The target is a thioesterase domain-containing protein from Caenispirillum.

Target sequence: MSAITLPEFQKIIEADAPFVPVFGIETVSIGTGEATLRIAQRHDLLRGPNRDRMAEPVLMALADLTLYAVVLSHVGPVALAVTTSMSVDVVDTPGASSVVAHGRTLKAGKRLVVAGVRITAEDDGRPIANCTGTYSIPPARL

Starting minibinder sequence: PPVTVVFKGNTITVRGPMERNLSLLVTLAAAPEFSEEVRERLERAVRARRLSLEALGITVRYE

Folding the sequences together gives this model.
């Protein structure tokens, strides 16, 4: 099944990713090749005159951690996987809604995982951002 | 190995081996888009760990 549990992943990112408590990133679920993370509605992460646009770096952080969870679901609780490339396209604002990131494996190889993340508004499911990322897995001494 | 993070319009791209959450932390702390309170918390975490974009080989661009 998944090579990492939800509590294991949450503890890792809380320890190794100090921006997690700053943004309030929460792990909702982890399955094999799947992960769901979220950021609860936070006024202080919103920008613009209407305070409805989430700062792009927050969305980047959410997407990257979601991809990381997807990768660890295949390889377990190791800190060896590295991002090789990632692209995030922001397409809407969450307004007053929390955001939810859903990650899925697109291709899992020996040394490479390609995954996608959809970020949606929790209230109505509208797309907020879309992400594709590639992660390299170093040759293991497993 | 150099890492490039580019913020352009509604797109963010990352190229290169961004090894760890600490590299992401430093990248986030360099972003101008946060409230003063959020930025101070990020910067404190960066300082506590003695990190920098230069030391990690990260270039952040806003286009």
């Amino acid at each position: 099944m998944s090579a990492i549990t939800l509590p294991e992943f949450q503890k890792i990112i809380e320890a190794d990713a100090p921006f997690v408590p700053v943004f309030g990133i929460e792990t909702v679920s982890i399955g094999t090749g799947e992960a769901t993370l979220r950021i609860a509605q936070r006024h202080d992460l919103l920008r613009g005159p209407n305070r409805d646009r989430m700062a792009e770096p927050v969305l980047m952080a959410l997407a990257d951690l979601t991809l990381y969870a997807v990768v660890l679901s295949h390889v377990g609780p190791v800190a060896l996987a590295v991002t090789t490339s990632m692209s995030v396209d922001v397409v809407d604002t969450p307004g007053a809604s929390s955001v939810v990131a859903h990650g899925r494996t697109l291709k899992a190889g020996k040394r490479l995982v390609v995954a996608g993340v959809r970020i949606t508004a929790e209230d109505d499911g509208r797309p907020i951002a879309n992400c594709t990322g590639t992660y390299s897995i170093p040759p293991a001494r497993l | 190995p150099p890492v490039t993070v580019v913020f352009k319009g509604n797109t963010i791209t990352v190229r290169g081996p961004m090894e760890r959450n600490l590299s992401l932390l430093v990248t986030l702390a360099a972003a101008p888009e946060f409230s003063e309170e959020v930025r101070e918390r990020l910067e404190r975490a960066v300082r506590a760990r003695r990190l920098s974009l230069e030391a990690l080989g990260i270039t952040v661009r806003y286009e």

All structures and binding effects described here are computed predictions, not experimental findings.

## Mutant 1: F7N and L24V

Binder F7 rests on target P57 and M60, and binder L24 on target F19, A61 and D64. Taken together, the edits appear to strongly disfavor predicted binding. No reliable pose emerges, probably because smaller side chains leave these largely hydrophobic patches poorly covered.

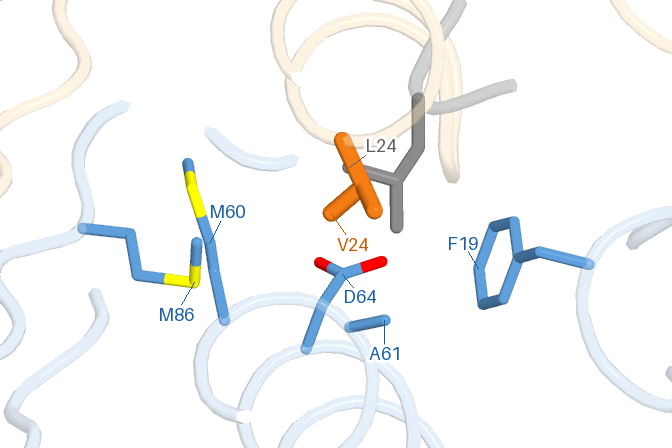
L24V near target F19, A61 and D64, with the old side chain gray, the new one orange and target residues blue. Each close-up shows one of several predicted models, with close polar atoms joined by dashes; only those that persist from model to model count as bonds in the text.

## Mutant 2: N10Q, T11Q and E33G

Binder N10 pairs its backbone with target V90, binder T11 hydrogen-bonds to target D89, and binder E33 forms a salt bridge with target R47. The predicted effect is very unfavorable. The model cannot place this mutant with confidence. Disturbed strand pairing or a floppier loop could each be responsible.

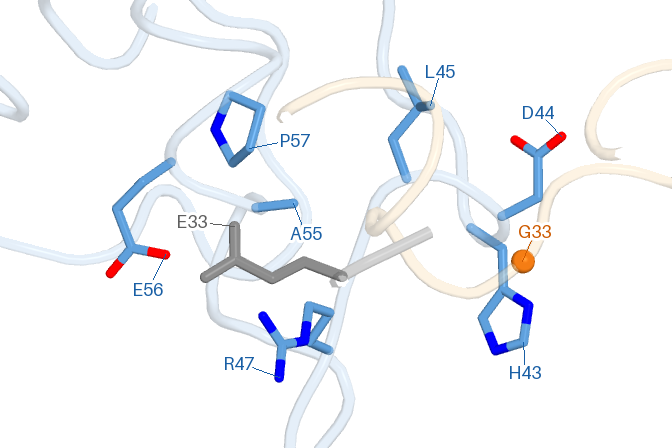
E33G near target R47, E56 and P57, overlaid on the earlier pose.

## Mutant 3: N21F and L53M

Binder N21 lies against target D16 and A17, while binder L53 has no steady contact. Following these edits, the binder is predicted to bind about as strongly as before. The new ring also reaches target I12, I13, L65 and Y68, but the added contact brings no clear gain. The starting sequence remains the working design.

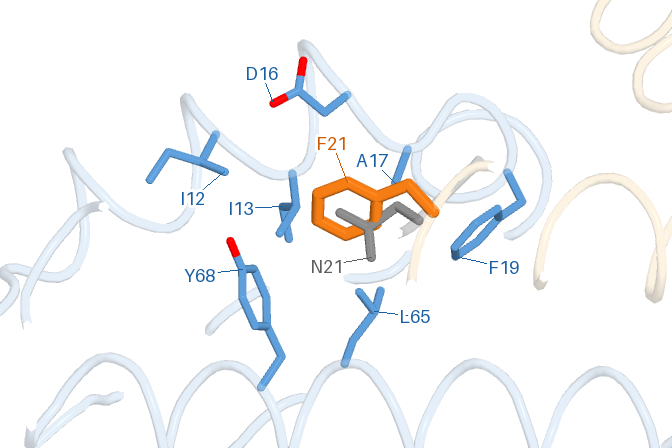
N21F among target I12, I13, D16, A17, L65 and Y68.

## Mutant 4: F34L and R44E

Binder F34 contacts target F23, P57 and V58, and binder R44 makes no lasting contact. The pair appears roughly binding-neutral in the model and is not kept. Leucine only grazes that patch, and binder E33 loses its salt bridge. New contacts, including binder V38 against target F23, may compensate.

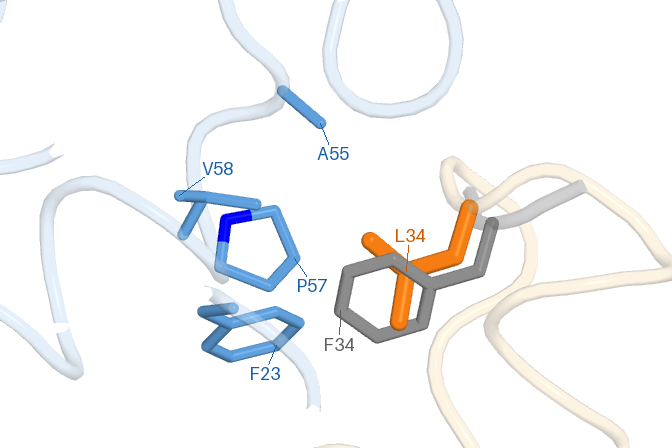
F34L beside target F23, A55, P57 and V58.

## Mutant 5: V5P and M18Q

Binder V5, in the first strand, brushes target M60, and the backbone of binder M18 hydrogen-bonds to target T83. The computed effect is highly unfavorable. No dependable complex is found. Proline lacks the amide hydrogen used in strand pairing and may disrupt the binder's sheet, though M18Q could contribute.

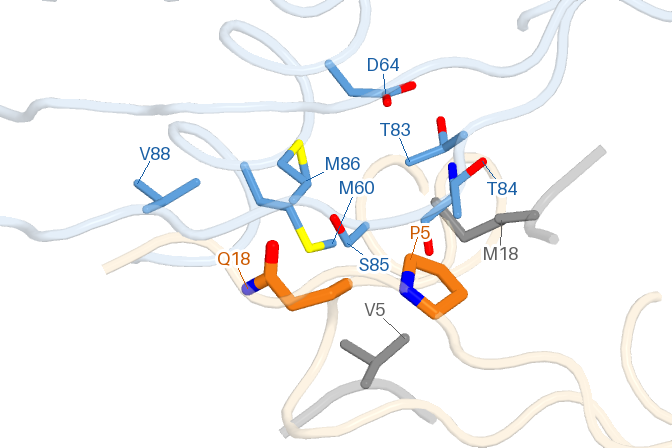
V5P and M18Q near target M60 and T83 to M86, overlaid on the earlier pose.

## Mutant 6: N10L, L28A and R41N

Binder N10 contacts target V90, binder L28 nestles among target F19, F23, P57 and A61, and binder R41 leans on target V22. With these edits, the binder is expected to bind far more weakly. Its placement becomes uncertain. A cavity left by alanine is a plausible cause, but the edits cannot be separated.

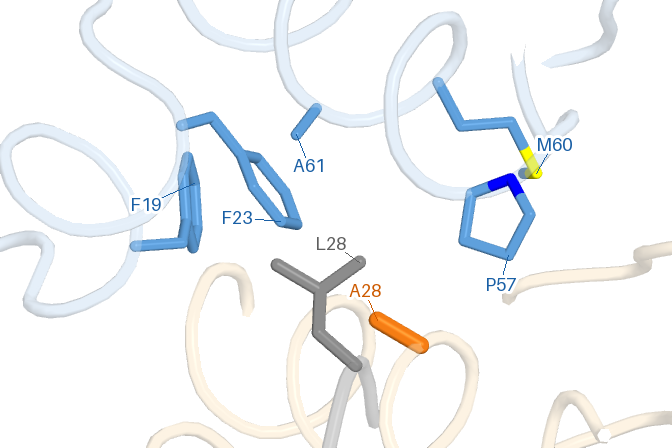
L28A amid target F19, F23, P57 and A61.

## Mutant 7: N21F, L22D and L53M

Binder N21 touches target D16 and A17, whereas binder L22 and L53 have no steady partners. Together, the edits appear to strongly favor predicted binding, and this becomes the working design. Binder F21 now also meets target F19, L65 and Y68.

Only L22D distinguishes this from mutant 3, so it makes the difference in this background, although contacts do not show why. Aspartate often stabilizes the start of a helix, and here it may steady the first helix and the neighboring ring.

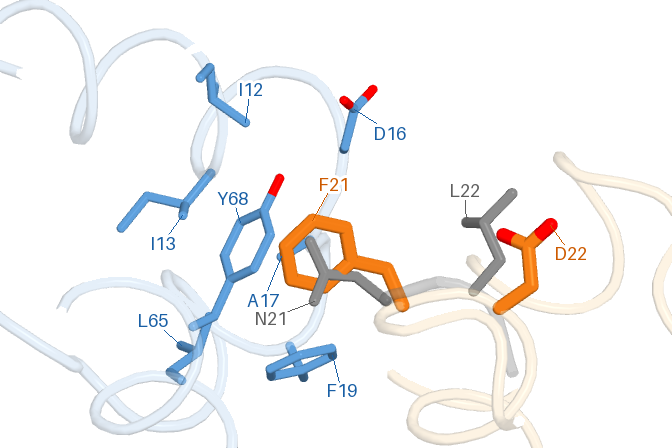
N21F and L22D, with target D16, A17, F19, L65 and Y68.

## Mutant 8: T11R and I12L

In the second strand, binder T11 hydrogen-bonds to target D89, and binder I12 sits against target E56, M60 and V88. The prediction for this pair is unfavorable. Arginine forms a salt bridge with target D89, but leucine loses target E56, and binder F7 loses target M60. Both original residues are beta-branched, a shape that suits strands, so replacing them may loosen this one.

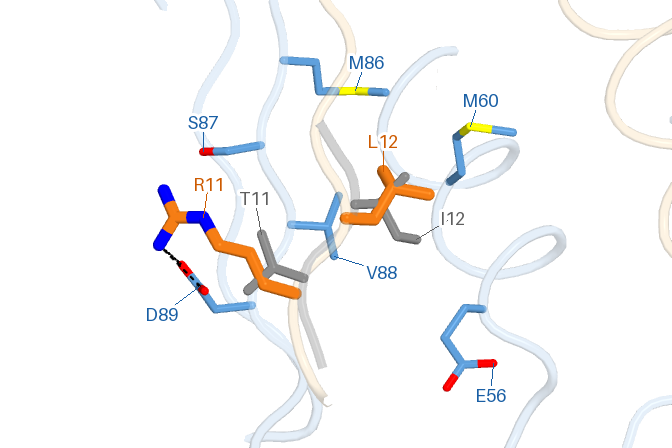
T11R and I12L facing target E56, M60, V88 and D89.

## Mutant 9: I12T and E33L

Binder I12 contacts target E56, M60 and V88. Binder E33 makes a backbone hydrogen bond to target R47 but lies near the like-charged target E56. After these edits, predicted binding is about unchanged, and the working design stays.

Threonine keeps target M60 and the backbone bond to target V88, perhaps helped by its beta branch. Binder L33 settles on target F23 and P57, which could offset lost packing.

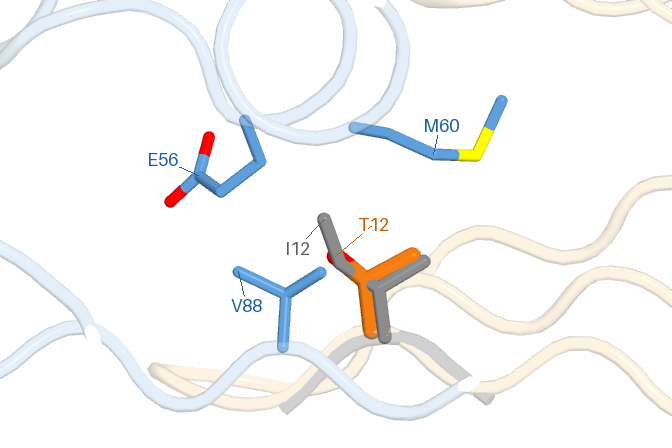
I12T beside target E56, M60 and V88.

## Mutant 10: I12L and V38Q

Binder I12 lies on target E56, M60 and V88, while binder V38, in the second helix, skims target V22, F23 and D44. The combination appears to strongly disfavor binding in the model. Glutamine hydrogen-bonds to target D44, but binder L42 loses target F23. A longer polar side chain may unsettle the helix's packing, and I12L, shared with mutant 8, is also suspect.

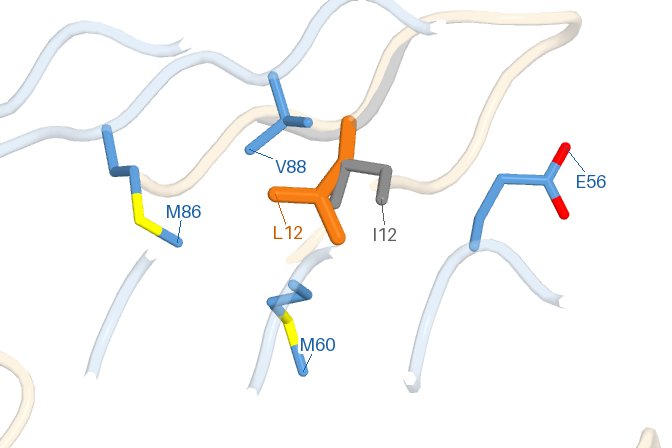
I12L near target E56, M60, M86 and V88.

## Mutant 11: S35D and Y62R

Neither binder S35, in a loop, nor binder Y62, in the last strand, contacts the target steadily. The modelled effect is favorable, and both edits enter the working design. Aspartate forms salt bridges with target R47 and R51, while the new arginine only brushes target P57. Charge pairing is the likelier explanation, though neither edit is tried alone.

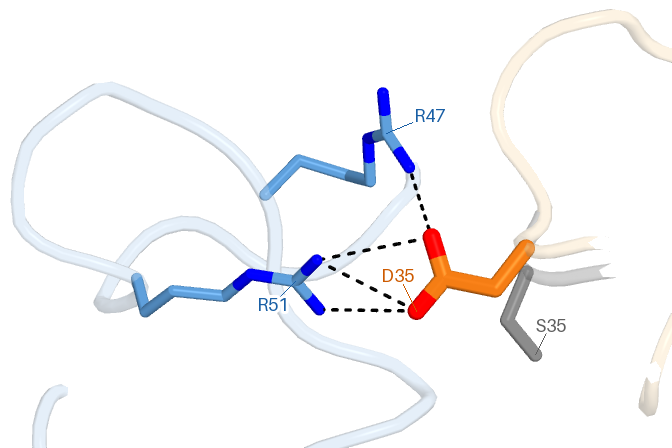
S35D with target R47 and R51.

## Mutant 12: E19D, F21W and R41L

Binder E19 grazes target V82, binder F21 fills a site including target F19, L65 and Y68, and binder R41 touches target V22. Following these edits, the binder is predicted to bind much more weakly. The other positions keep their partners, but tryptophan contacts only target D16 and P18, suggesting that it is too large for the site.

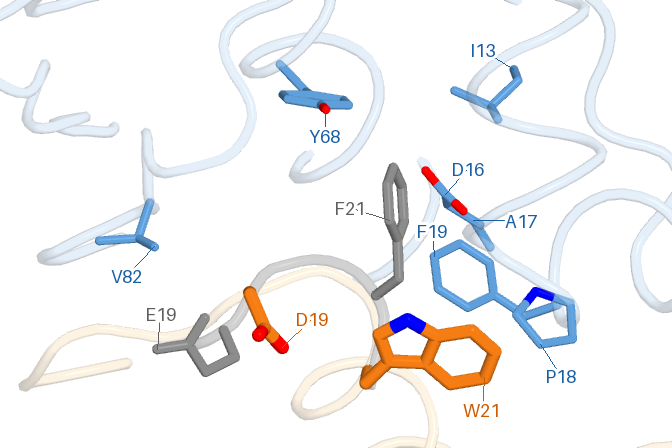
F21W and E19D near target D16, P18, F19, Y68 and V82.

## Mutant 13: I12Y and R49E

Binder I12 fits against target E56, M60 and V88, and binder R49 rests on target P18. Jointly, the edits appear to weaken predicted binding severely. No convincing pose is found. Tyrosine may crowd the paired strands, although the charge reversal could also matter.

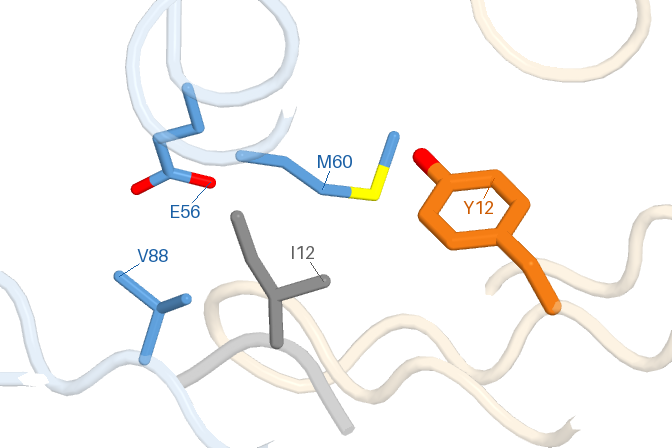
I12Y near target E56, M60 and V88, overlaid on the earlier pose.

## Mutant 14: T27I and F34L

Binder T27, in the first helix, lightly touches target M60, and binder F34 contacts target F23, A55, P57 and V58. The computed effect is favorable, so the working design takes both edits.

Isoleucine still only grazes target M60, and leucine retains just target F23. Binder D35 loses its bridge to target R47, but binder M18 and V38 gain packing on target T83 and F23, respectively. The interface may settle better overall, yet F34L brought no gain in mutant 4, so T27I or earlier edits may matter.

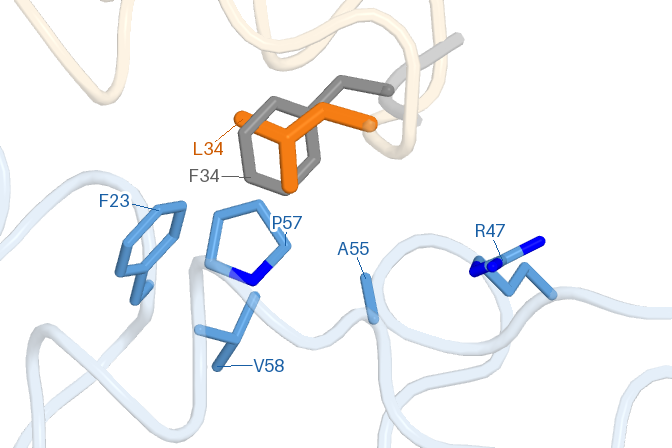
F34L near target F23, A55, P57 and V58.

## Mutant 15: G9D and V38D

Binder G9 skims target R53 and E56, and binder V38 sits on target F23, D44 and L45. With these edits, expected binding is far weaker. Binder D38 forms a salt bridge with target R42 but lies near the like-charged target D44, and binder D35 loses its bridge to target R51. Repulsion and lost hydrophobic packing probably outweigh the gain, and G9D may also strain its loop.

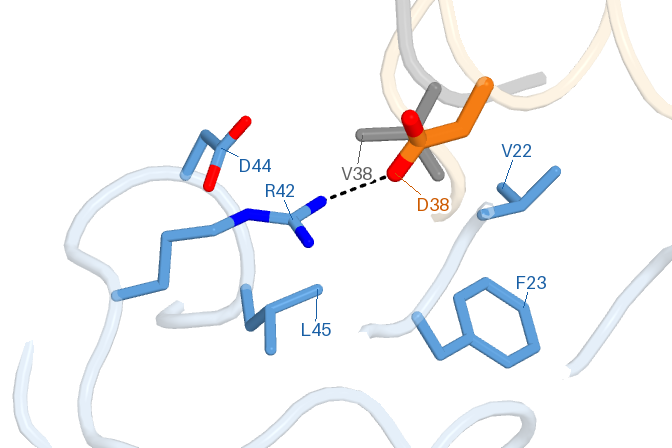
V38D among target V22, F23, R42, D44 and L45.

## Mutant 16: E19R and L42K

Binder E19 barely reaches target V82, while binder L42 covers target F19, V22 and F23. The pair appears to strongly disfavor predicted binding. Arginine gains contact with target V82, but lysine leaves the hydrophobic patch, and binder F21, L24 and L28 also lose contacts. The cost of burying a charge probably shifts the interface.

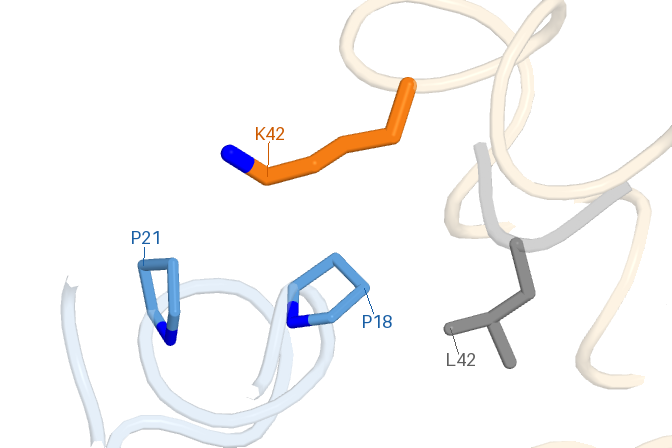
L42K near target P18 and P21, with the old binder overlaid on the new pose.

## What the predictions favor

The best design is mutant 14, carrying N21F, L22D, T27I, F34L, S35D, L53M and Y62R. Its interface is modelled with confidence, and it is predicted to bind far better than the start.

Final sequence: PPVTVVFKGNTITVRGPMERFDSLLVILAAAPELDEEVRERLERAVRARRLSMEALGITVRRE

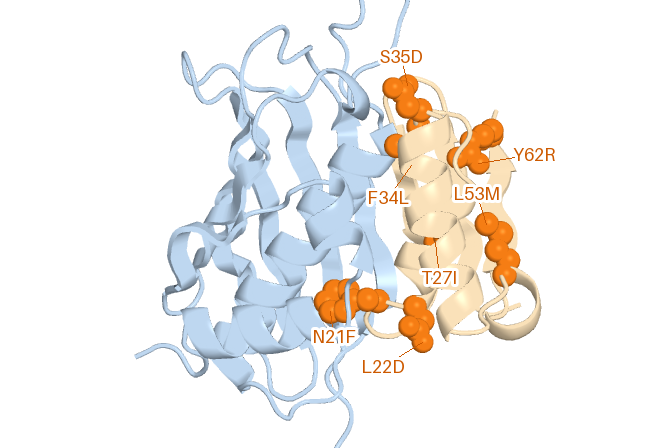
The final complex, with the target pale blue, the binder pale orange and changed side chains as orange spheres.

The predictions favor backbone pairing between binder residues 10 to 18 and target T83 to V90, with beta-branched side chains at binder positions 11 and 12. Alongside, binder F7, L24, L28, V38 and L42 supply hydrophobic cover for target F19, V22, F23, P57, M60 and A61.

Phenylalanine at binder position 21 suits the site by target L65 and Y68, with the gain appearing once aspartate occupies position 22. Aspartate at binder position 35 complements target R51, and leucine suffices at position 34.

Although most evidence comes from combined edits, the predictions argue against shrinking the central hydrophobic residues, putting proline in the first strand, enlarging binder positions 12 or 21, and placing polar or charged side chains at 38 or 42. A new salt bridge appears to be a poor trade for lost packing.